# Editing a nanobody against a Tol-pal thioesterase

The target is the Tol-pal system-associated acyl-CoA thioesterase from Gammaproteobacteria.

Target sequence: MKQGEEFSFPLRVYIEDTDAGGIVYYVNYLKFMERARTEYMRVLGYGKDYIFNNDLMFVVRHVAVEYQAPAQLDDELRATAQISDLRGASMTFSQQVCRGDEVLARGDVRIACVDRNTVKPRRMPRDMVARLSGGE

Starting nanobody, numbered sequentially along the chain: QVQLQESGGGLVQAGGSLRLSCAASGYTEGILAMGWYRQAPGKEREFVAAIFVDGRLRYADSVKGRFTISRDNAKNTVYLQMNSLKPEDTAVYYCAAIDLEGDDISEYWGQGTQVTVSS

Co-folded model of the target and the binder:
């Protein structure tokens, strides 16, 4: 998966995701987006082992979400992830939660790269930045 | 501009407890993490504990299970509950706020509060 390509992660709404009225509680869209980001990075080779071996930690510093329509129990959804800004120590994802072609929520998520041991911002490894930039 | 004020330090016997407070004022939007570092005489300043904007917590191995960091967002205050204190915990404890805008790192530090653990 290269920068600019939209990654899509399929999911189904379960009862635990909904409120008493049977619609998805608004904070759970953030969980769907987080799963999509996690799986996006995993597909590119940046799963738990890579993150640990390079002393990396990724922290969400800002999330902006626009909710456009509700999801309901048993809906089949897809949560998308696409990098919209990539820097040395940070990146921004543009994300959607969709039911088919209908966008239910849009999000912009800014993420900082942090050293696991010092807990200070650090640059992402060069190979990671190259791959996220489209595979130079 | 962020300003940080620590309180709660002091002298305590080994096995005792202290609670440090760090009140933040000024512009705090965009802060990535707040936390605690400490510096013992003759040593480098070391990481103790942090709470991130997304709610995750991190602890140095040396304090895990004994120290607890928490946050009161309404007061813009971060706390460090220190239990089972040991003489090696003796240090000046600094509150820190760390921000990253693009690739620009900003670090804001309090003046420090002395913690002394007697044997």
């Amino acid at each position: 998966m290269k920068q600019g390509e939209e990654f899509s992660f399929p999911l189904r709404v379960y009862i635990e995701d909904t409120d008493a009225g049977g619609i998805v509680y608004y904070v759970n869209y953030l969980k769907f987006m987080e799963r999509a980001r996690t799986e996006y990075m995993r597909v590119l080779g940046y799963g738990k082992d890579y993150i640990f071996n390079n002393d990396l930690m990724f922290v969400v510093r800002h999330v902006a979400v626009e909710y456009q329509a509700p999801a309901q129990l048993d809906d089949e959804l897809r949560a998308t992830a696409q990098i919209s800004d990539l820097r040395g120590a940070s990146m921004t994802f543009s994300q959607q939660v969709c039911r088919g072609d209908e966008v239910l929520a849009r999000g912009d998520v800014r993420i900082a790269c942090v050293d696991r041991n010092t807990v200070k911002p650090r640059r992402m490894p060069r190979d990671m930045v190259a791959r996220l930039s489209g595979g130079e | 501009q962020v300003q940080l004020q620590e309180s709660g330090g002091g002298l305590v016997q080994a096995g005792g407890s202290l609670r440090l407070s760090c009140a933040a004022s000024g512009y705090t939007e965009g802060i990535l993490a707040m936390g605690w570092y400490r510096q013992a005489p003759g040593k480098e300043r070391e990481f103790v504990a942090a709470i991130f904007v997304d709610g995750r917590l991190r602890y140095a191995d040396s304090v895990k299970g004994r120290f607890t960091i928490s946050r009161d967002n309404a007061k813009n205050t971060v706390y460090l509950q220190m239990n089972s204190l040991k003489p090696e915990d003796t240090a000046v404890y600094y509150c820190a706020a760390i921000d990253l805008e693009g690739d620009d790192i900003s670090e804001y530090w309090g003046q420090g509060t002395q913690v002394t653990v007697s044997s």

All structures and outcomes here are computed rather than measured, so read every effect on binding as a prediction.

## D99I

The binder's D99, in CDR3, forms a salt bridge with target R61. With isoleucine there, the mutant ranks lower than the starting design, which remains the running best. It has no reliable pose, but losing the charge pair is a plausible cause.

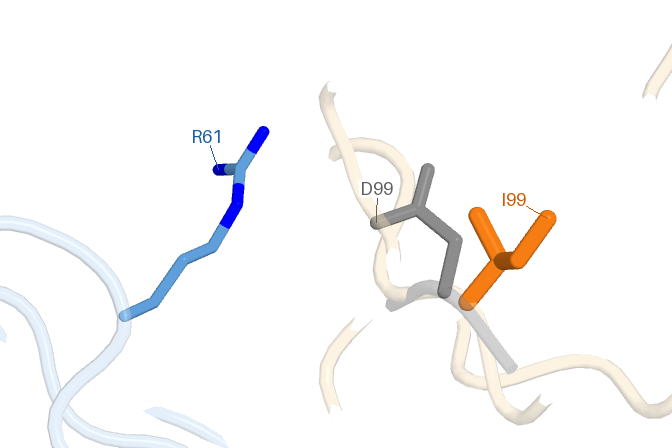
D99I beside target R61, with the old side chain gray, the new one orange and the target blue. Dashes in these pictures mark polar contacts in a single prediction; the discussion ignores those that don't recur across predictions.

## L32Y+E107Q

In CDR1, L32 rests against target V59 and A112, while CDR3's E107 touches target K120 and forms a salt bridge with it. The double mutant ranks lower, and its placement is uncertain. Tyrosine may be too bulky and glutamine gives up a charge, but the effects cannot be separated.

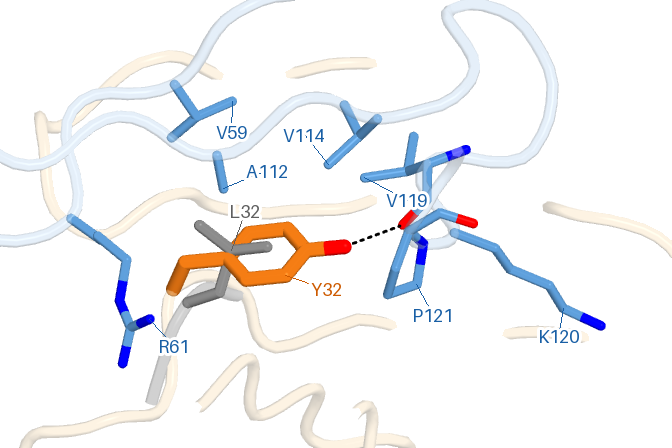
L32Y among target residues including V59, R61 and A112.

## D103L

D103 in CDR3 lies against target G88, hydrogen-bonds to the backbone of G88 and A89, and pairs with target R123. Leucine ranks lower, with no dependable pose. Its side chain offers neither hydrogen bonds nor charge, which probably matters beside this loop.

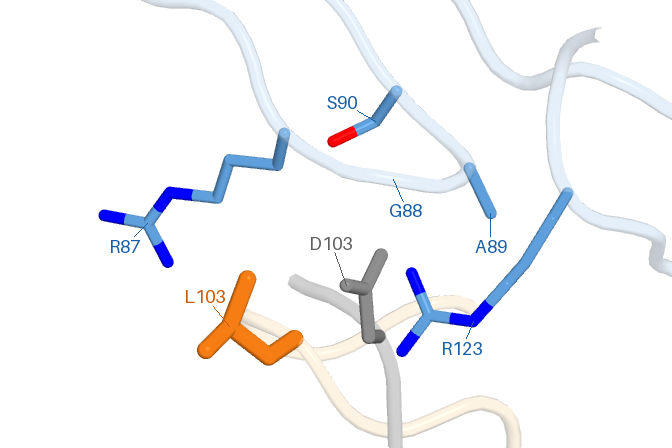
D103L near target R87 through S90 and R123.

## R58S+L100D

CDR2's R58 touches target M57 and hydrogen-bonds to the backbone of target R116, close to that residue's positive charge. CDR3's L100 nestles against target A89, A112 and P121, and its backbone bonds to target R61. Together the edits rank lower and leave the pose unresolved. Aspartate in a nonpolar patch is a likely cost, though serine may contribute.

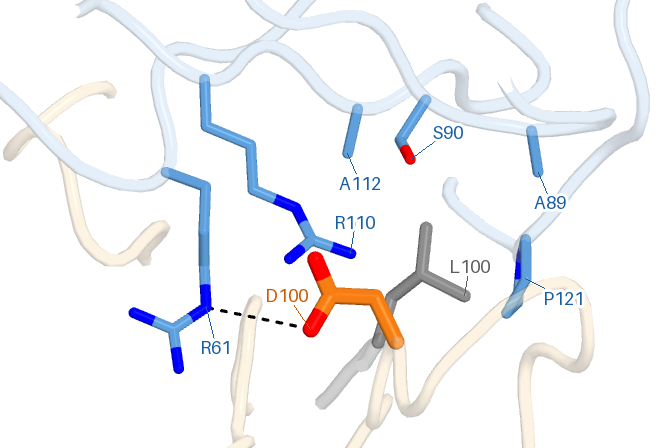
L100D with target residues including R61, A89, A112 and P121.

## I105V

This edit trims one carbon from CDR3's I105, which contacts target P121. The mutant ranks about level, so the starting design stays.

Valine touches target A89 and A112 as well as P121, and binder E29, L32 and Y37 gain contacts. However, binder R58 and L100 lose hydrogen bonds and D99 loses its salt bridge. The changes may simply cancel.

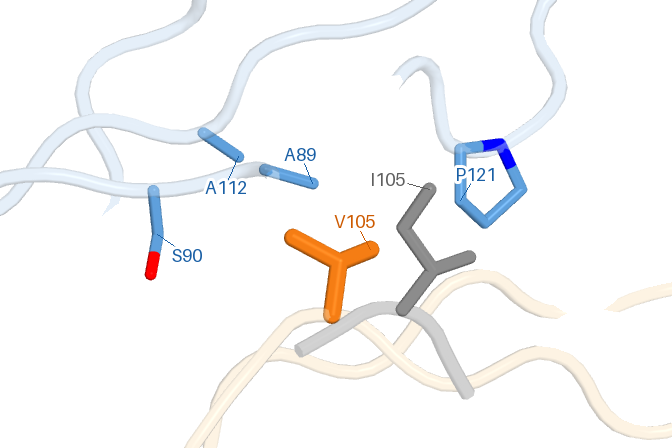
I105V near target A89, S90, A112 and P121, with the old binder laid onto the new pose.

## F52N

F52 in CDR2 covers target M57, V59, V114 and V119. Swapping in asparagine ranks lower and yields no trustworthy pose. Those target side chains are all hydrophobic, and a small amide probably shields them from water less well than an aromatic ring does.

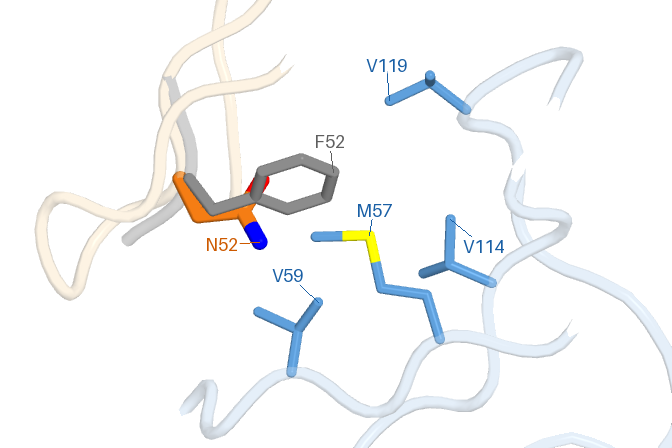
F52N laid onto the earlier pose, beside target M57, V59, V114 and V119.

## D99W

Tryptophan now replaces binder D99, the salt-bridge partner of target R61. This mutant ranks lower, without a settled pose. Since both an aliphatic and an aromatic replacement fall short, the missing charge is the simplest explanation.

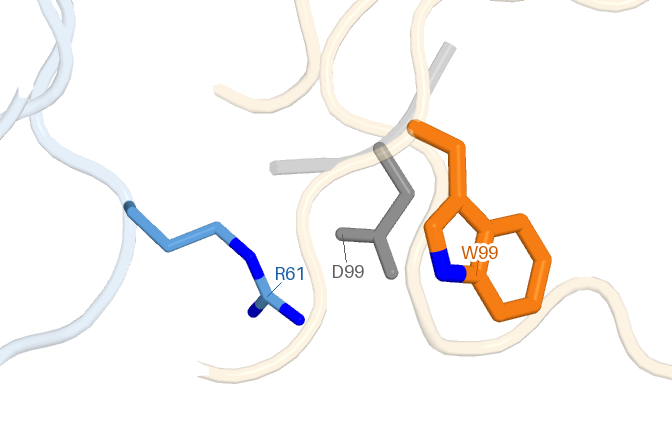
D99W next to target R61.

## A50V+F52E

In CDR2, A50 only grazes target V119, while F52 sits on the hydrophobic patch around it. The pair ranks lower, and no convincing pose emerges. Putting a charge on that patch is probably costly, in keeping with F52N, but A50V's own effect is unknown.

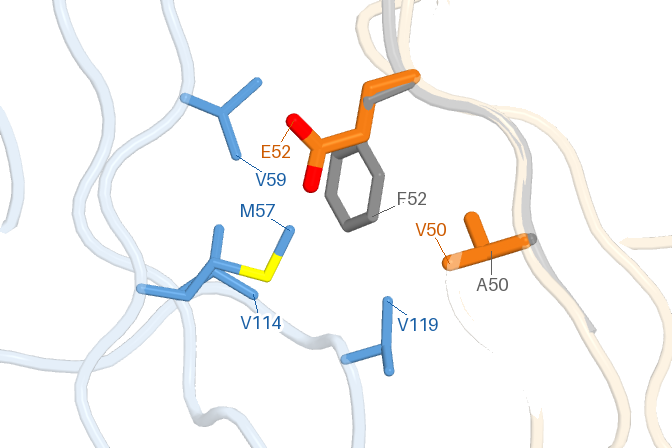
A50V+F52E laid onto the earlier pose, with target M57, V59, V114 and V119.

## R58Y

Binder R58 contacts target M57 and the backbone of R116, with the two arginines' charges close together. Tyrosine ranks higher, and R58Y joins the running best.

Y58 keeps both contacts and also reaches target V119. Elsewhere, binder L32 gains target P121 and framework Y37 bonds to the backbone of target V119, while binder R56 leaves M57. Tyrosine likely helps by removing repulsion and covering hydrophobic surface while still donating a hydrogen bond.

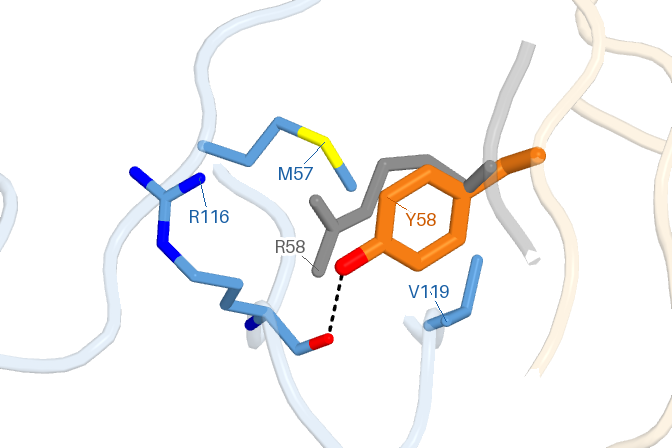
R58Y with target M57, R116 and V119.

## L100R+G102I

Binder L100 occupies the patch formed by target A89, A112 and P121. Its backbone bonds to target R61, and that of neighboring G102 to target S90. The mutant ranks far lower than the running best and cannot be placed reliably. Arginine may suit the patch poorly, or isoleucine may distort a loop that relies on glycine's flexibility, or both.

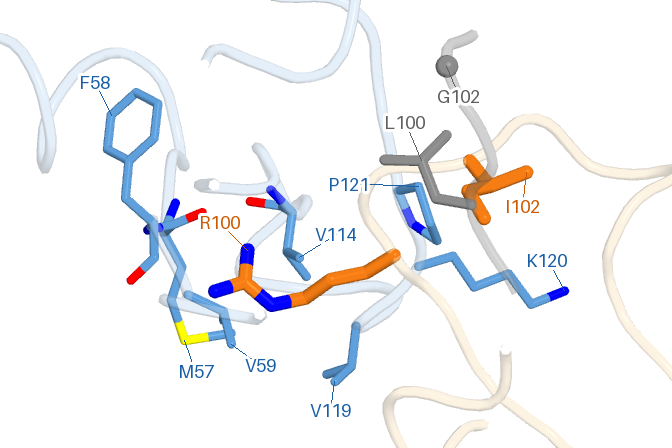
L100R+G102I laid onto the earlier pose, with target residues including V59, K120 and P121.

## D54T

In the running best, CDR2's D54 only brushes target V59 and V60. With threonine the design ranks higher, so D54T is carried forward alongside R58Y.

T54 settles against target V60. Binder R56 regains target M57 and I98 reaches target K120, although F52 loses target V114. A small, neutral side chain with a methyl group plausibly suits a valine neighbor better than a carboxylate does.

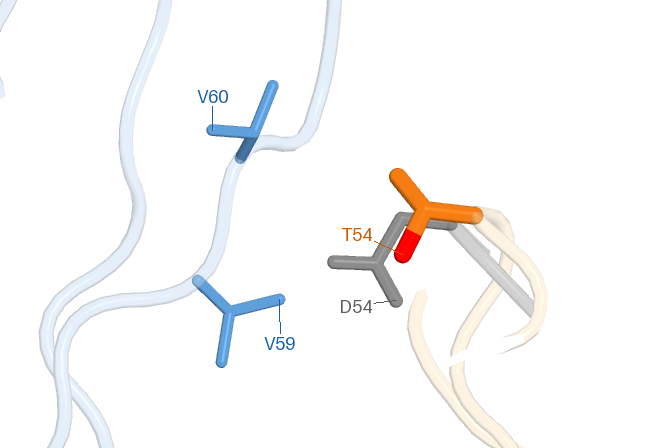
D54T beside target V59 and V60.

## Y58F

This edit removes the hydroxyl from binder Y58, which touches target M57 and V119 and bonds to the backbone of R116. Phenylalanine ranks lower, so tyrosine stays.

The ring keeps its hydrophobic contacts, but the hydrogen bond disappears. Binder L32, Y37 and F52 also lose contacts, while F47 and D103 gain some. The hydroxyl appears to matter, perhaps by holding the surrounding interface in position.

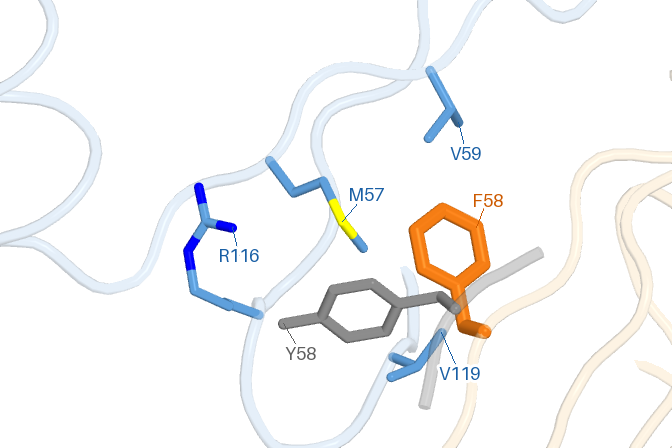
Y58F with target M57, V59, R116 and V119.

## Y58D

Aspartate replaces the binder's Y58 ring, which spans target M57, V119 and the backbone of R116. The result ranks far lower, with no credible pose. An acid might seem a natural partner for R116, but any attraction is apparently outweighed by losing the ring and its hydrogen-bond donor.

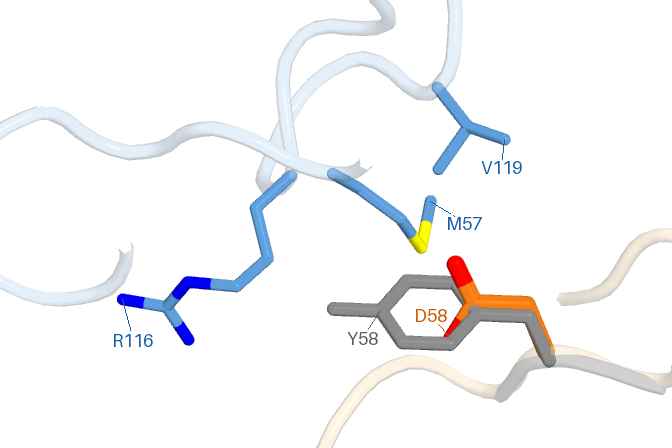
Y58D laid onto the earlier pose, near target M57, R116 and V119.

## A33L+I105V

A33 in CDR1 has no consistent contact with the target, and binder I105 leans on target P121. This combination ranks higher, and both edits enter the running best.

L33 just reaches target V119, and V105 stays on P121. Binder G102 gains a backbone hydrogen bond to target S90 and D103 presses against target G88, while binder R56 loses its bond to the backbone of target F58. I105V alone was neutral in an earlier background, which hints at a role for L33 without isolating it. The edited residues' own contacts do little to explain the gain.

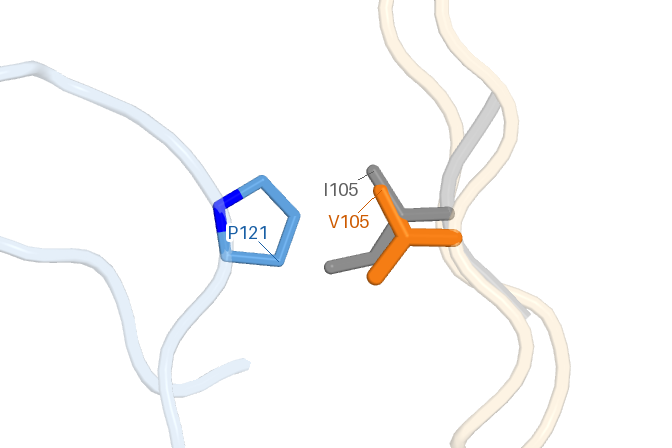
I105V against target P121.

## L100Q

Binder L100 contacts target A89, A112 and P121 with its side chain and R61 with its backbone. Glutamine ranks lower and is not kept.

Q100 retains R61 and P121 and adds a hydrogen bond to the backbone of A89, but gives up the packing against A89 and A112. The contacts just gained by binder G102 and D103 also go. Hydrophobic fit seems to be worth more here than an extra hydrogen bond.

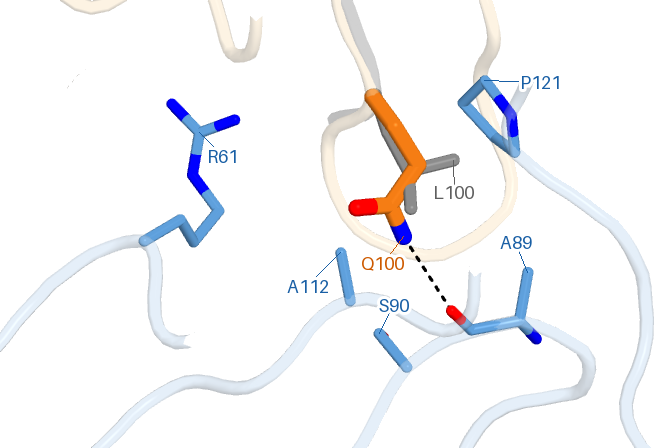
L100Q among target R61, A89, S90, A112 and P121.

## T54I

Binder T54 rests on target V60. The isoleucine mutant ranks lower, leaving threonine in place.

I54 touches both V60 and target R61, while binder E101 loses its salt bridge to R61. The larger side chain may disturb that arginine, or it may be too nonpolar for this spot.

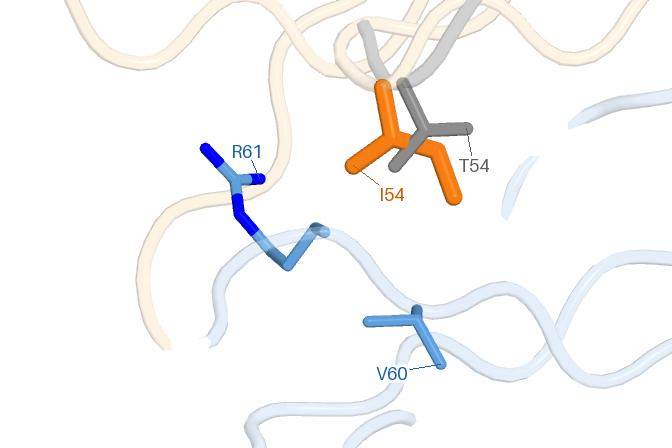
T54I beside target V60 and R61.

## E101Q

CDR3's E101 forms a salt bridge with target R61, and glutamine keeps its shape without its charge. The ranking is essentially unchanged, and the running best retains E101.

Q101 hardly contacts R61, so this bridge seems dispensable, perhaps because binder D99 pairs with the same arginine. Its loss alone is therefore unlikely to explain T54I.

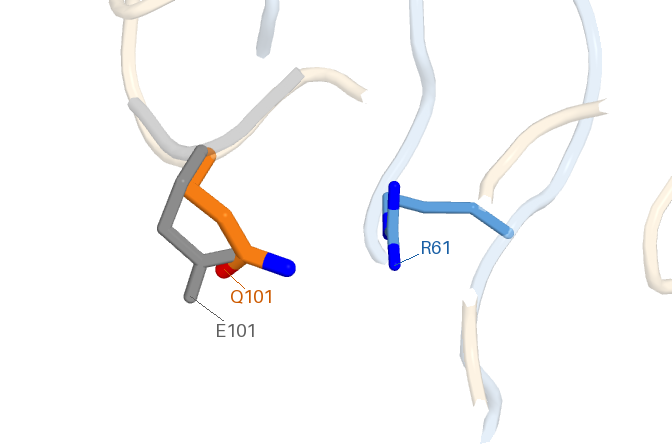
E101Q next to target R61.

## The overall best: A33L+D54T+R58Y+I105V

This design ranks far higher than the start, and its interface is predicted with confidence.

Final sequence: QVQLQESGGGLVQAGGSLRLSCAASGYTEGILLMGWYRQAPGKEREFVAAIFVTGRLYYADSVKGRFTISRDNAKNTVYLQMNSLKPEDTAVYYCAAIDLEGDDVSEYWGQGTQVTVSS

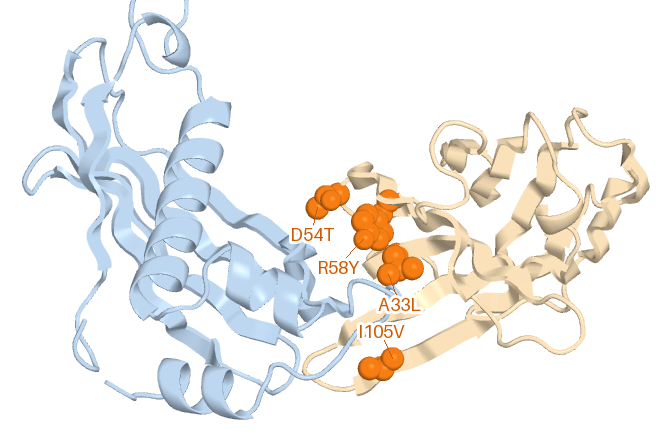
The final complex, with the target pale blue, the binder pale orange and the changed side chains as orange spheres.

## What this target wants from a binder

The predictions favor covering two hydrophobic patches. Target M57, V59 and V119 suit aromatic residues at binder positions 52 and 58, with tyrosine preferred at 58, where it also bonds to the backbone of target R116. Target A89, A112 and P121 suit leucine at binder position 100.

Around these patches, the predictions favor aspartate at binder position 99, facing target R61, and at 103, facing the backbone of target G88 and A89. Position 54 does best with small, neutral threonine. L33 and V105 are supported as a pair, and the charge at 101 appears optional.

The changes to avoid are polar or charged replacements for F52 and L100, hydrophobic replacements for D99 and D103, added bulk at 54, and loss of the Y58 hydroxyl or ring. Binder L32, G102 and E107 are reasonable to keep, although they are tested only in paired edits.